Designing a nanobody against a DUF7716 domain protein

The target is a DUF7716 domain-containing protein from Actinomycetes: MQSTLAEVLRTAAVLPWDHALYVSAGAGALTEETPVLVWDVDDVVDDGSDLPAAARALGYEYLIGIQDVRGVVENARAQRPAPTIADLLAALRYYVAHDAFISWR

The starting binder is a 122-residue nanobody: QVQLVESGGGSVQPGESLRLSCQASGRGARLHYMAWYRQAPGKQRELVARISIYLDPDYGDSAWGRFTISRDNTRNTVYLQMTSLNVEDTAVYYCNGELRYRGRGRTSEEYWGRGTQVTVSS

Modelled complex:
């Protein structure tokens, strides 16, 4: 399934827990409009790459698992009751960069 | 193999600025993380700053508001802009890079440069 980071952040709770986000290797800074592939992490080609065929065809690489995206969103909501999509993106970018949840204190 | 080459080190007076550069070359030089560490005499190596391939930085305590990390993915080069330098910033600054393999069964490879000396003295 192809989507955007904004849509994934908006719908994280209903996305399959055993899926992950994949993004272009050349994506640069992540934005709300960054295209993503949402795909089963176990549906990989048998060539040692650990990538889905769809991700390989797009030149995409693994970004983050859906369980971790849900954790990011839940943590953000625990700190701000109605976070914007921009807030959630900042939290996601922080998590990817630091392997830790953002703190807004 | 990936090679990391630092440049931009030197001797400066307190209050002055320096810009360090590190270029990655070789197969796999699109590193997921690039970073600067430093080691002063008699101290342990410490993280100064790290930046992901998605251009999100992370700063260590020593960088607090004085240093800025940036990255040019087209040149596989990371920069550290250091301002308001003081004698406690005297150290060897090391470029570091991490290549992460993605998907199921993650693994990583880590690379280090030889370091560049930064000396701050009056």
């Amino acid at each position: 399934m192809q989507s955007t980071l904004a849509e994934v952040l908006r719908t994280a709770a209903v996305l399959p827990w055993d899926h992950a986000l994949y993004v272009s290797a050349g994506a640069g800074a992540l934005t709300e409009e960054t295209p993503v592939l949402v795909w089963d992490v176990d549906d990989v080609v048998d060539d040692g790459s650990d990538l889905p065929a769809a991700a390989r065809a797009l030149g995409y690489e693994y970004l983050i698992g859906i369980q971790d995206v849900r954790g990011v969103v839940e943590n953000a909501r625990a700190q701000r009751p109605a976070p914007t999509i921009a807030d959630l993106l900042a939290a996601l970018r922080y998590y990817v960069a630091h392997d830790a949840f953002i703190s807004w204190r | 193999q990936v090679q990391l080459v630092e440049s931009g080190g030197g001797s400066v007076q307190p209050g002055e600025s320096l810009r360090l550069s590190c270029q990655a070359s070789g197969r796999g030089a699109r590193l997921h993380y690039m970073a600067w560490y430093r080691q002063a005499p008699g101290k342990q190596r410490e993280l100064v700053a790290r930046i992901s391939i998605y251009l999100d930085p992370d700063y260590g305590d020593s960088a607090w508001g004085r240093f800025t990390i940036s990255r040019d993915n087209t040149r596989n080069t990371v920069y550290l802009q250091m301002t308001s330098l003081n004698v406690e910033d005297t150290a060897v600054y090391y470029c570091n890079g991490e290549l992460r393999y993605r998907g199921r069964g993650r693994t990583s490879e880590e690379y280090w440069g030889r370091g560049t000396q930064v000396t701050v003295s009056s």

The target site includes Arg93, Val96, Ala97 and His98 in helices, Val23, Glu61, Tyr62 and Leu63 in strands, and Gly28, Ala29, Leu30, Asp50 and Asp99 in loops. All structures and outcomes here are computed, and none has been measured. Numbering runs sequentially along each chain rather than by an antibody scheme. Residues below are the binder's unless assigned to the target, and CDR1 to CDR3 are its binding loops.

Trial 1. How does binding fare with R102Y+G105H? Both positions lie in CDR3 and have no assignable contacts, since the starting design lacks a reliable pose.

Result: Predicted binding improves, making this the running best. Tyr102 rests against target Glu61 and forms a backbone-to-backbone hydrogen bond with target Tyr62. His105 lies against target Asp50 and bonds to it through its own backbone. Together they may help anchor the loop.

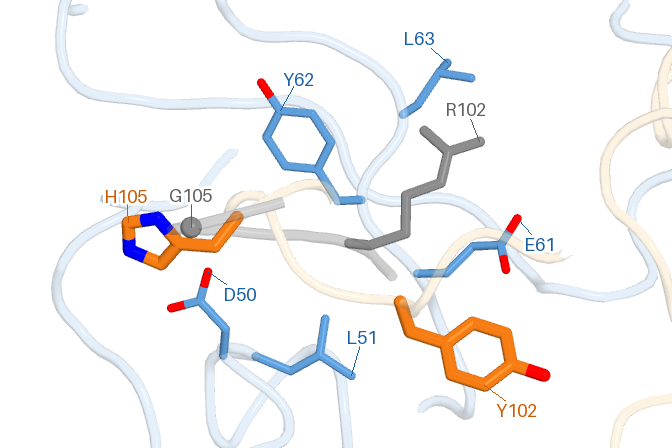
R102Y+G105H is shown with target Asp50, Glu61 and Tyr62, with old side chains gray, new ones orange and target residues blue. Throughout, dashed lines are the polar contacts of just the one model drawn; the discussion ignores those that don't recur across predictions.

Trial 2. Does Y33R+L55F disrupt association? Tyr33 in CDR1 hydrogen-bonds to the backbone of target Val96 and contacts target Ala97. Leu55 in CDR2 sits against target Gly28.

Result: Yes, modelled association is disrupted, and the pair is dropped. No reliable pose emerges, perhaps because the design at this stage leans on Tyr33's contacts.

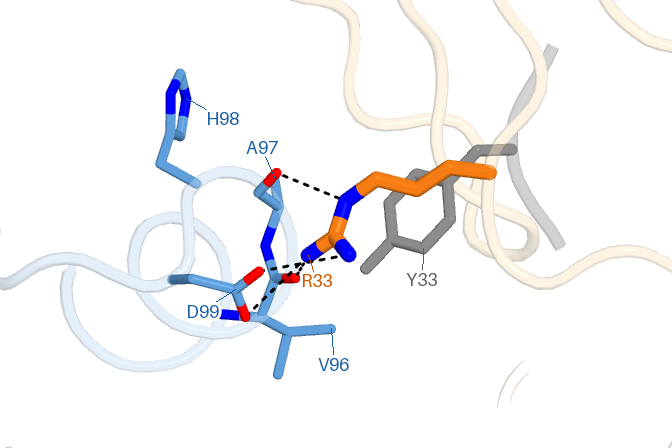
Y33R is shown with target Val96, Ala97, His98 and Asp99.

Trial 3. Is R30M+L55H+P57S a good or bad idea for binding? Leu55 contacts target Gly28, while Arg30 in CDR1 and Pro57 in CDR2 only graze target Ala25 and His98, respectively.

Result: A bad idea by prediction, as binding drops sharply, so the running best stands. The variant cannot be placed reliably, and such modest old contacts do not explain so large a loss.

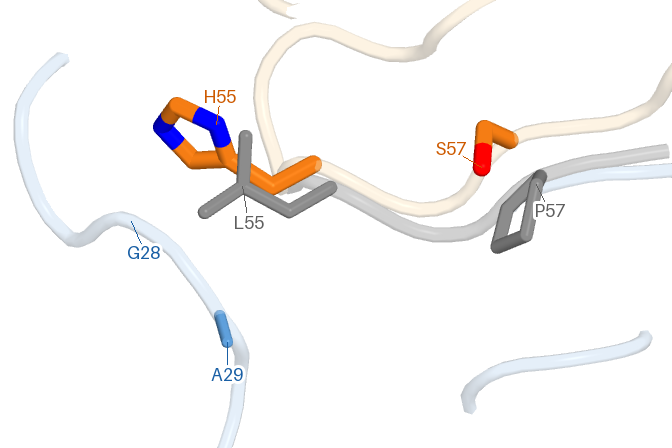
L55H+P57S is shown with target Gly28 and Ala29.

Trial 4. Does Y33L+Y102F+R106G weaken or strengthen the grip? Tyr33 engages target Val96 and Ala97, Tyr102 meets target Glu61 and Tyr62, and Arg106 in CDR3 forms a salt bridge with target Asp99.

Result: It greatly weakens the predicted grip and is discarded. The pose becomes uncertain, plausibly because Tyr33's hydrogen bond and the salt bridge are removed together.

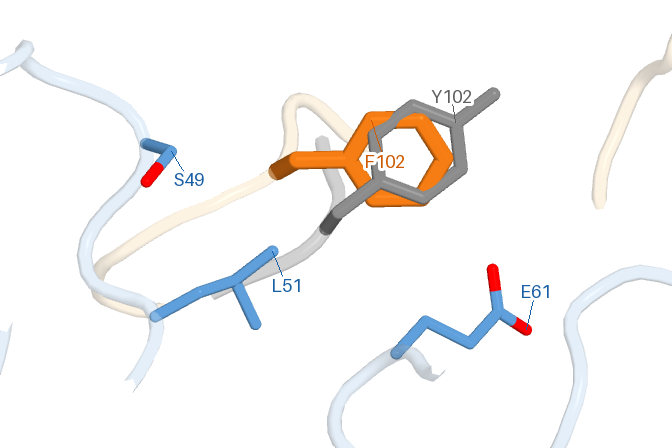
Y102F is laid onto the earlier pose beside target Ser49, Leu51 and Glu61.

Trial 5. Would L55F+G103R hurt the grip? Leu55 rests on target Gly28, and Gly103 in CDR3 brushes target Ser49, Asp50, Leu51 and Tyr62.

Result: Yes, binding is expected to weaken, and the pair is not kept. There is no dependable pose. Arginine may crowd a turn that suits glycine, though the two mutations are not separated here.

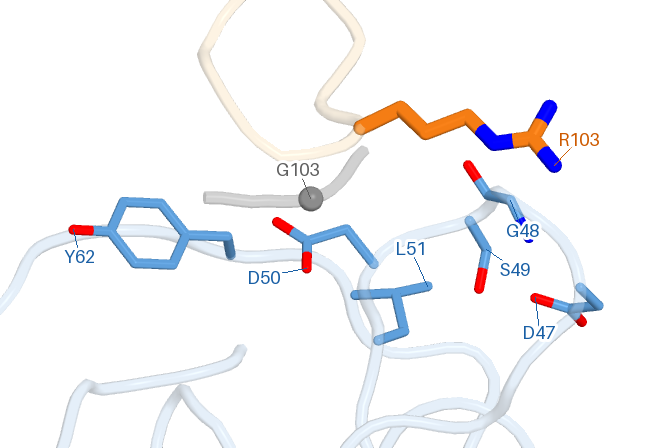
G103R is laid onto the earlier pose near target Ser49, Asp50, Leu51 and Tyr62.

Trial 6. Is binding preserved with Y33A+Y102F+H105D? Tyr33 contacts target Val96 and Ala97, Tyr102 meets target Glu61 and Tyr62, and His105 lies against target Asp50.

Result: No, predicted binding is much reduced, so the running best stays. The binder finds no clear placement. Asp105 may repel target Asp50, while alanine cannot supply Tyr33's hydrogen bond.

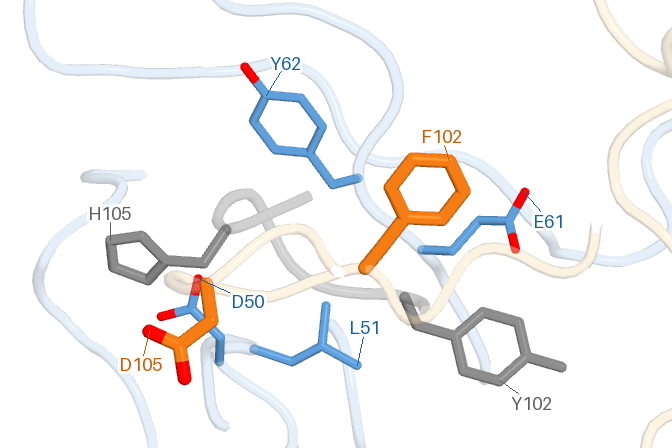
Y102F+H105D is laid onto the earlier pose beside target Asp50, Glu61 and Tyr62.

Trial 7. Does H32F+S52T+Y101F disrupt association? His32 in CDR1 hydrogen-bonds to target Glu61. Ser52 in CDR2 and Tyr101 in CDR3 make no lasting contact.

Result: No, modelled association is strongly promoted, and this becomes the running best. Phe32 settles against target Val96 and Thr52 against target Ala97, while Phe101 stays unengaged. Arg30 gains a salt bridge with target Glu61. Tyr102 trades its backbone bond to target Tyr62 for packing, Arg104 leaves that same target residue, and Tyr33 loses its hydrogen bond. Covering the helix's nonpolar patch probably outweighs these losses.

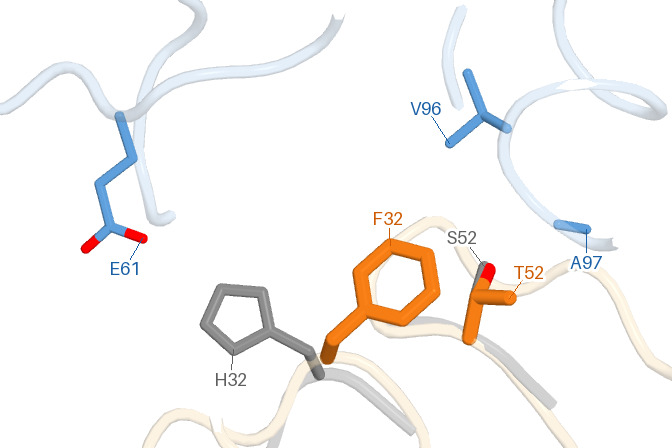
H32F+S52T is shown with target Glu61, Val96 and Ala97.

Trial 8. Is Y54D+Y102G a good or bad idea for binding? Tyr54 in CDR2 nestles among target Val23, Leu30, Leu63 and Val96, and Tyr102 lies against target Glu61 and Tyr62.

Result: A bad idea in the model, where binding falls steeply, so it is dropped. No reliable pose remains. The likeliest cause is a short, charged side chain replacing a ring in a hydrophobic pocket.

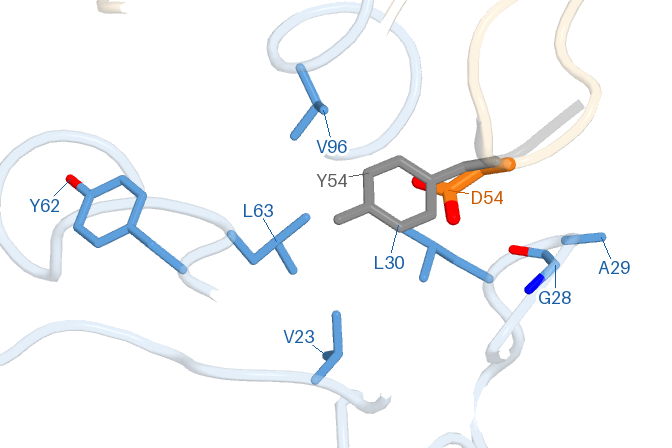
Y54D is laid onto the earlier pose among target Val23, Leu30, Leu63 and Val96.

Trial 9. Does L55D+Y102I weaken or strengthen the grip? Leu55 touches target Gly28, and Tyr102 touches target Glu61 and Tyr62.

Result: Neither, the predicted grip is essentially unchanged, and the running best stands. Asp55 meets target Ala29, while Ile102 only skims target Asp50. Arg30 loses its bonds to target Ala25 and Glu61, but Arg104 packing against target Tyr62 and a His105 hydrogen bond to target Asp50 may compensate.

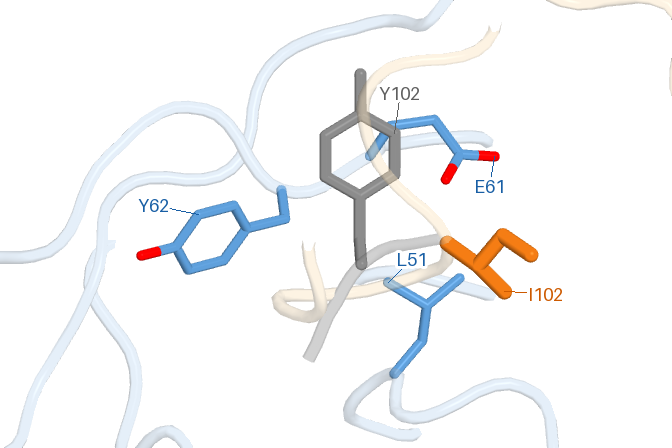
Y102I is shown with target Leu51, Glu61 and Tyr62.

Trial 10. Would I53L+Y102F+S108T hurt the grip? Ile53 in CDR2 grazes target Gly28, Tyr102 contacts target Glu61 and Tyr62, and Ser108 in CDR3 has no stable partner.

Result: Yes, binding is expected to weaken, and the set is discarded. Leu53 brushes target Ala25, Gly28 and Glu61, Phe102 retains target Tyr62, and Thr108 stays free. Arg30 loses its hydrogen bond to the backbone of target Ala25, which suggests a disturbed local fit.

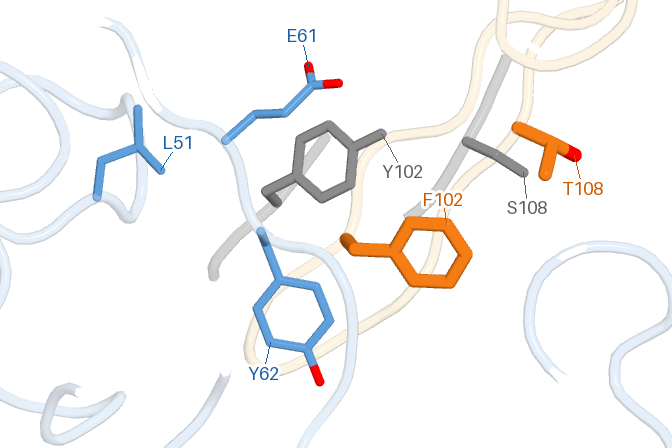
Y102F+S108T is shown with target Leu51, Glu61 and Tyr62.

Trial 11. Is binding preserved with Y102F+S108T alone? Again, Tyr102 starts against target Glu61 and Tyr62, and Ser108 is unengaged.

Result: Yes, predicted binding is essentially preserved, though the pair is not kept. Phe102 contacts target Glu61, and Leu55, Arg104 and His105 gain contacts with target Ala29, Tyr62 and Asp50, respectively. Tyr102's hydroxyl seems dispensable, and the comparison points to I53L as the liability in trial 10.

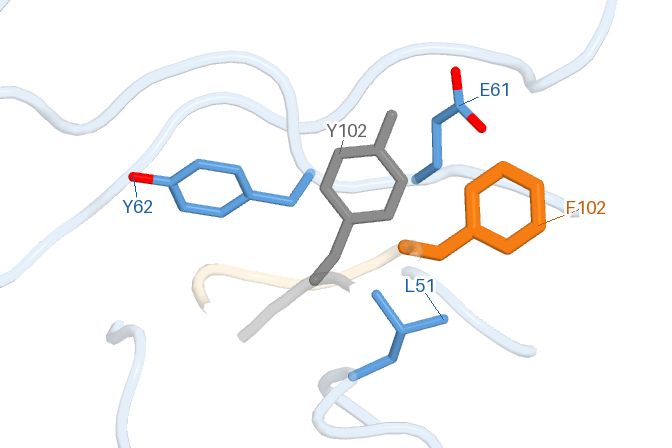
Y102F is shown with target Leu51, Glu61 and Tyr62.

Trial 12. Does Y33A+I53K+L55F disrupt association? Tyr33 now has no lasting contact. Ile53 skims target Gly28, and Leu55 rests on it.

Result: No, modelled association is promoted, giving a new running best. Lys53 takes over from Arg30 in the salt bridge with target Glu61, and Arg30 also leaves target Ala25. Phe55 covers target Gly28 and Ala29, while Ala33 stays unengaged. Phe32 extends to target Ala97, and Arg50 and Arg100 hydrogen-bond to the target backbone at Ala97 and Val96. The new charge pairing and helix contacts probably help. Y33A and L55F both appeared in earlier losing sets, so context seems to matter.

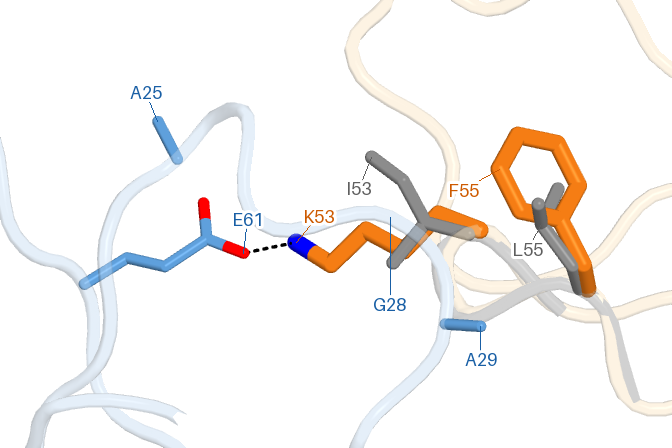
I53K+L55F is shown with target Ala25, Gly28, Ala29 and Glu61.

Trial 13. Is Y54R+R100Y a good or bad idea for binding? Tyr54 fills the hydrophobic pocket and hydrogen-bonds to target Glu61. Arg100 in CDR3 bonds to the backbone of target Val96.

Result: A bad idea by prediction, with a large drop in binding, so the running best stays. Arg54 forms a salt bridge with target Glu61, bonds to the backbone of target Ser24 and Ala27, and contacts target Gly28 and Leu30. Tyr100 has no stable partner, though Asp56 reaches target Ala97. The new contacts apparently cannot repay the lost pocket packing and Arg100 bond.

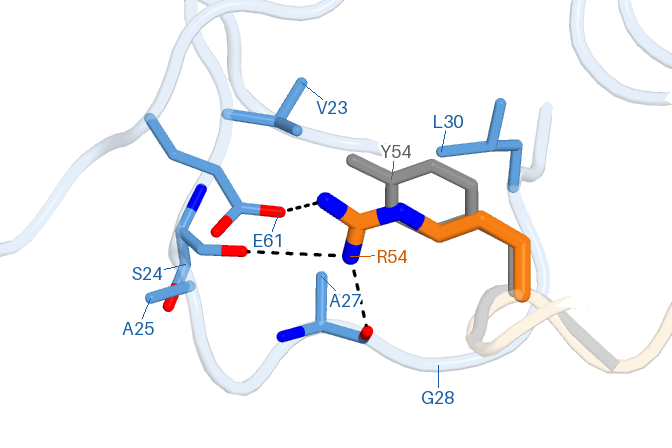
Y54R is shown with target Ser24, Ala27, Gly28, Leu30 and Glu61.

Trial 14. Does R30N+T107G weaken or strengthen the grip? Neither Arg30 nor Thr107, in CDR3, holds a persistent contact at this point.

Result: It strengthens the predicted grip and becomes the running best. Asn30 hydrogen-bonds to target Glu61, while Gly107 stays free. A neutral donor may suit this spot now that Lys53 supplies the positive charge, though the glycine could also contribute.

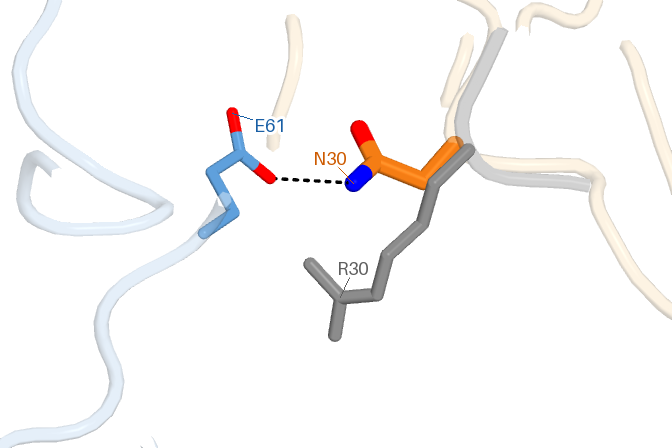
R30N is shown with target Glu61.

Trial 15. Would F55L+Y102G+H105G hurt the grip? Phe55 covers target Gly28 and Ala29, Tyr102 contacts target Tyr62, and His105 grazes target Asp50.

Result: No, binding is expected to hold steady, and the running best stands. Leu55 keeps both partners, Gly102 only brushes target Asp50, and Gly105 disengages. Phe32 leaves target Ala97 and Arg100 loses its hydrogen bond. Arg104 may compensate by meeting target Val41 and forming a salt bridge with target Asp42.

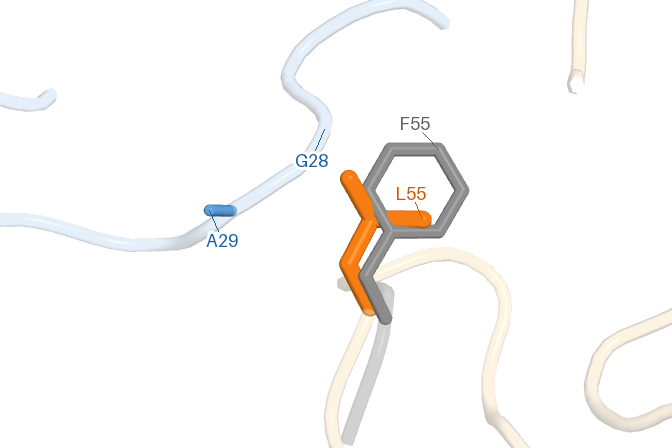
F55L is shown with target Gly28 and Ala29.

Trial 16. Is binding preserved with S108T+E110F? Ser108 and Glu110, both in CDR3, have no lasting target contact.

Result: Yes, predicted binding is essentially preserved, and the pair is not carried forward. The replacements also stay off the target, which likely explains the lack of effect.

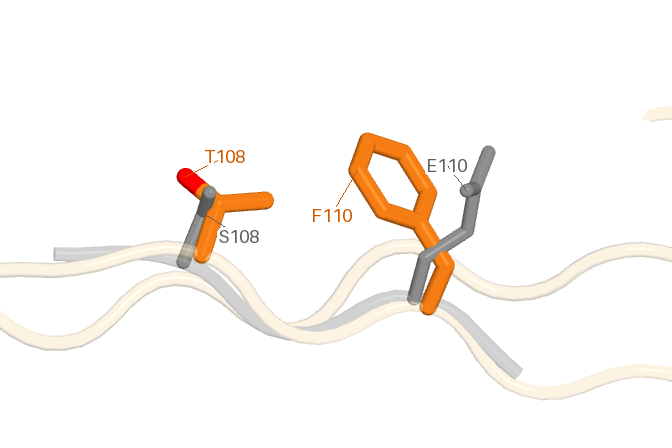
S108T+E110F is shown, with no target residue close enough to draw.

Trial 17. Does P57E+L99Q+S108T disrupt association? Pro57 in CDR2 and Leu99 and Ser108 in CDR3 all lack stable target contacts.

Result: No, modelled association is promoted, and this becomes the running best. None of the new residues engages the target, so direct contacts do not explain the gain. The loops may shift, since Asp56 now meets target Ala97 and Arg100 bonds to that residue's backbone, while Asn30 loses its bond to target Glu61.

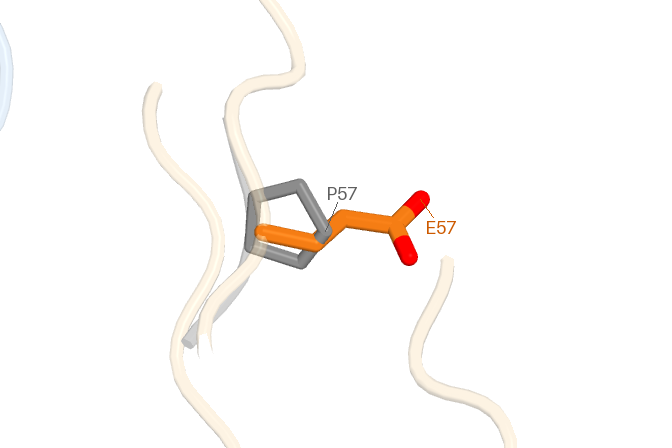
P57E is shown, with no target residue close enough to draw.

The overall best is the trial 17 design, which has a confidently modelled interface and is predicted to bind far better than the start: QVQLVESGGGSVQPGESLRLSCQASGRGANLFAMAWYRQAPGKQRELVARITKYFDEDYGDSAWGRFTISRDNTRNTVYLQMTSLNVEDTAVYYCNGEQRFYGRHRGTEEYWGRGTQVTVSS

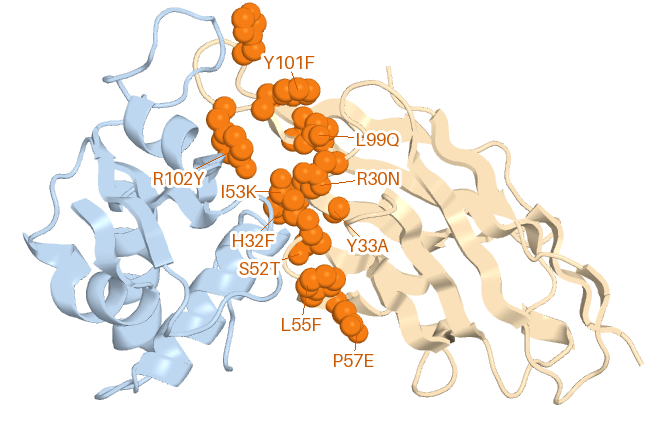
The final complex shows the target in pale blue, the binder in pale orange and side chains that differ from the start as orange spheres.

What does this target want from a binder? The predictions favor an interface built around CDR2, with an aromatic Tyr54 in the pocket of target Val23, Leu30, Leu63 and Val96, and a positive Lys53 paired with target Glu61. They also favor nonpolar cover for target Val96 and Ala97, supplied by Phe32 and Thr52, with Arg50 and Arg100 donating hydrogen bonds to the backbone there. Asp56 forms a salt bridge with target Arg93 and Asp58 hydrogen-bonds to target His98, although no trial varies either aspartate.

Phe55 and Tyr102 add packing against target Gly28 and Tyr62, but both positions tolerate other side chains once the helix is covered. The predictions argue against a charge of either sign at position 54 and against leucine at 53. More tentatively, since these mutations come only in combinations, they disfavor arginine at 103, aspartate at 105, and removing Tyr33 while it still holds the helix.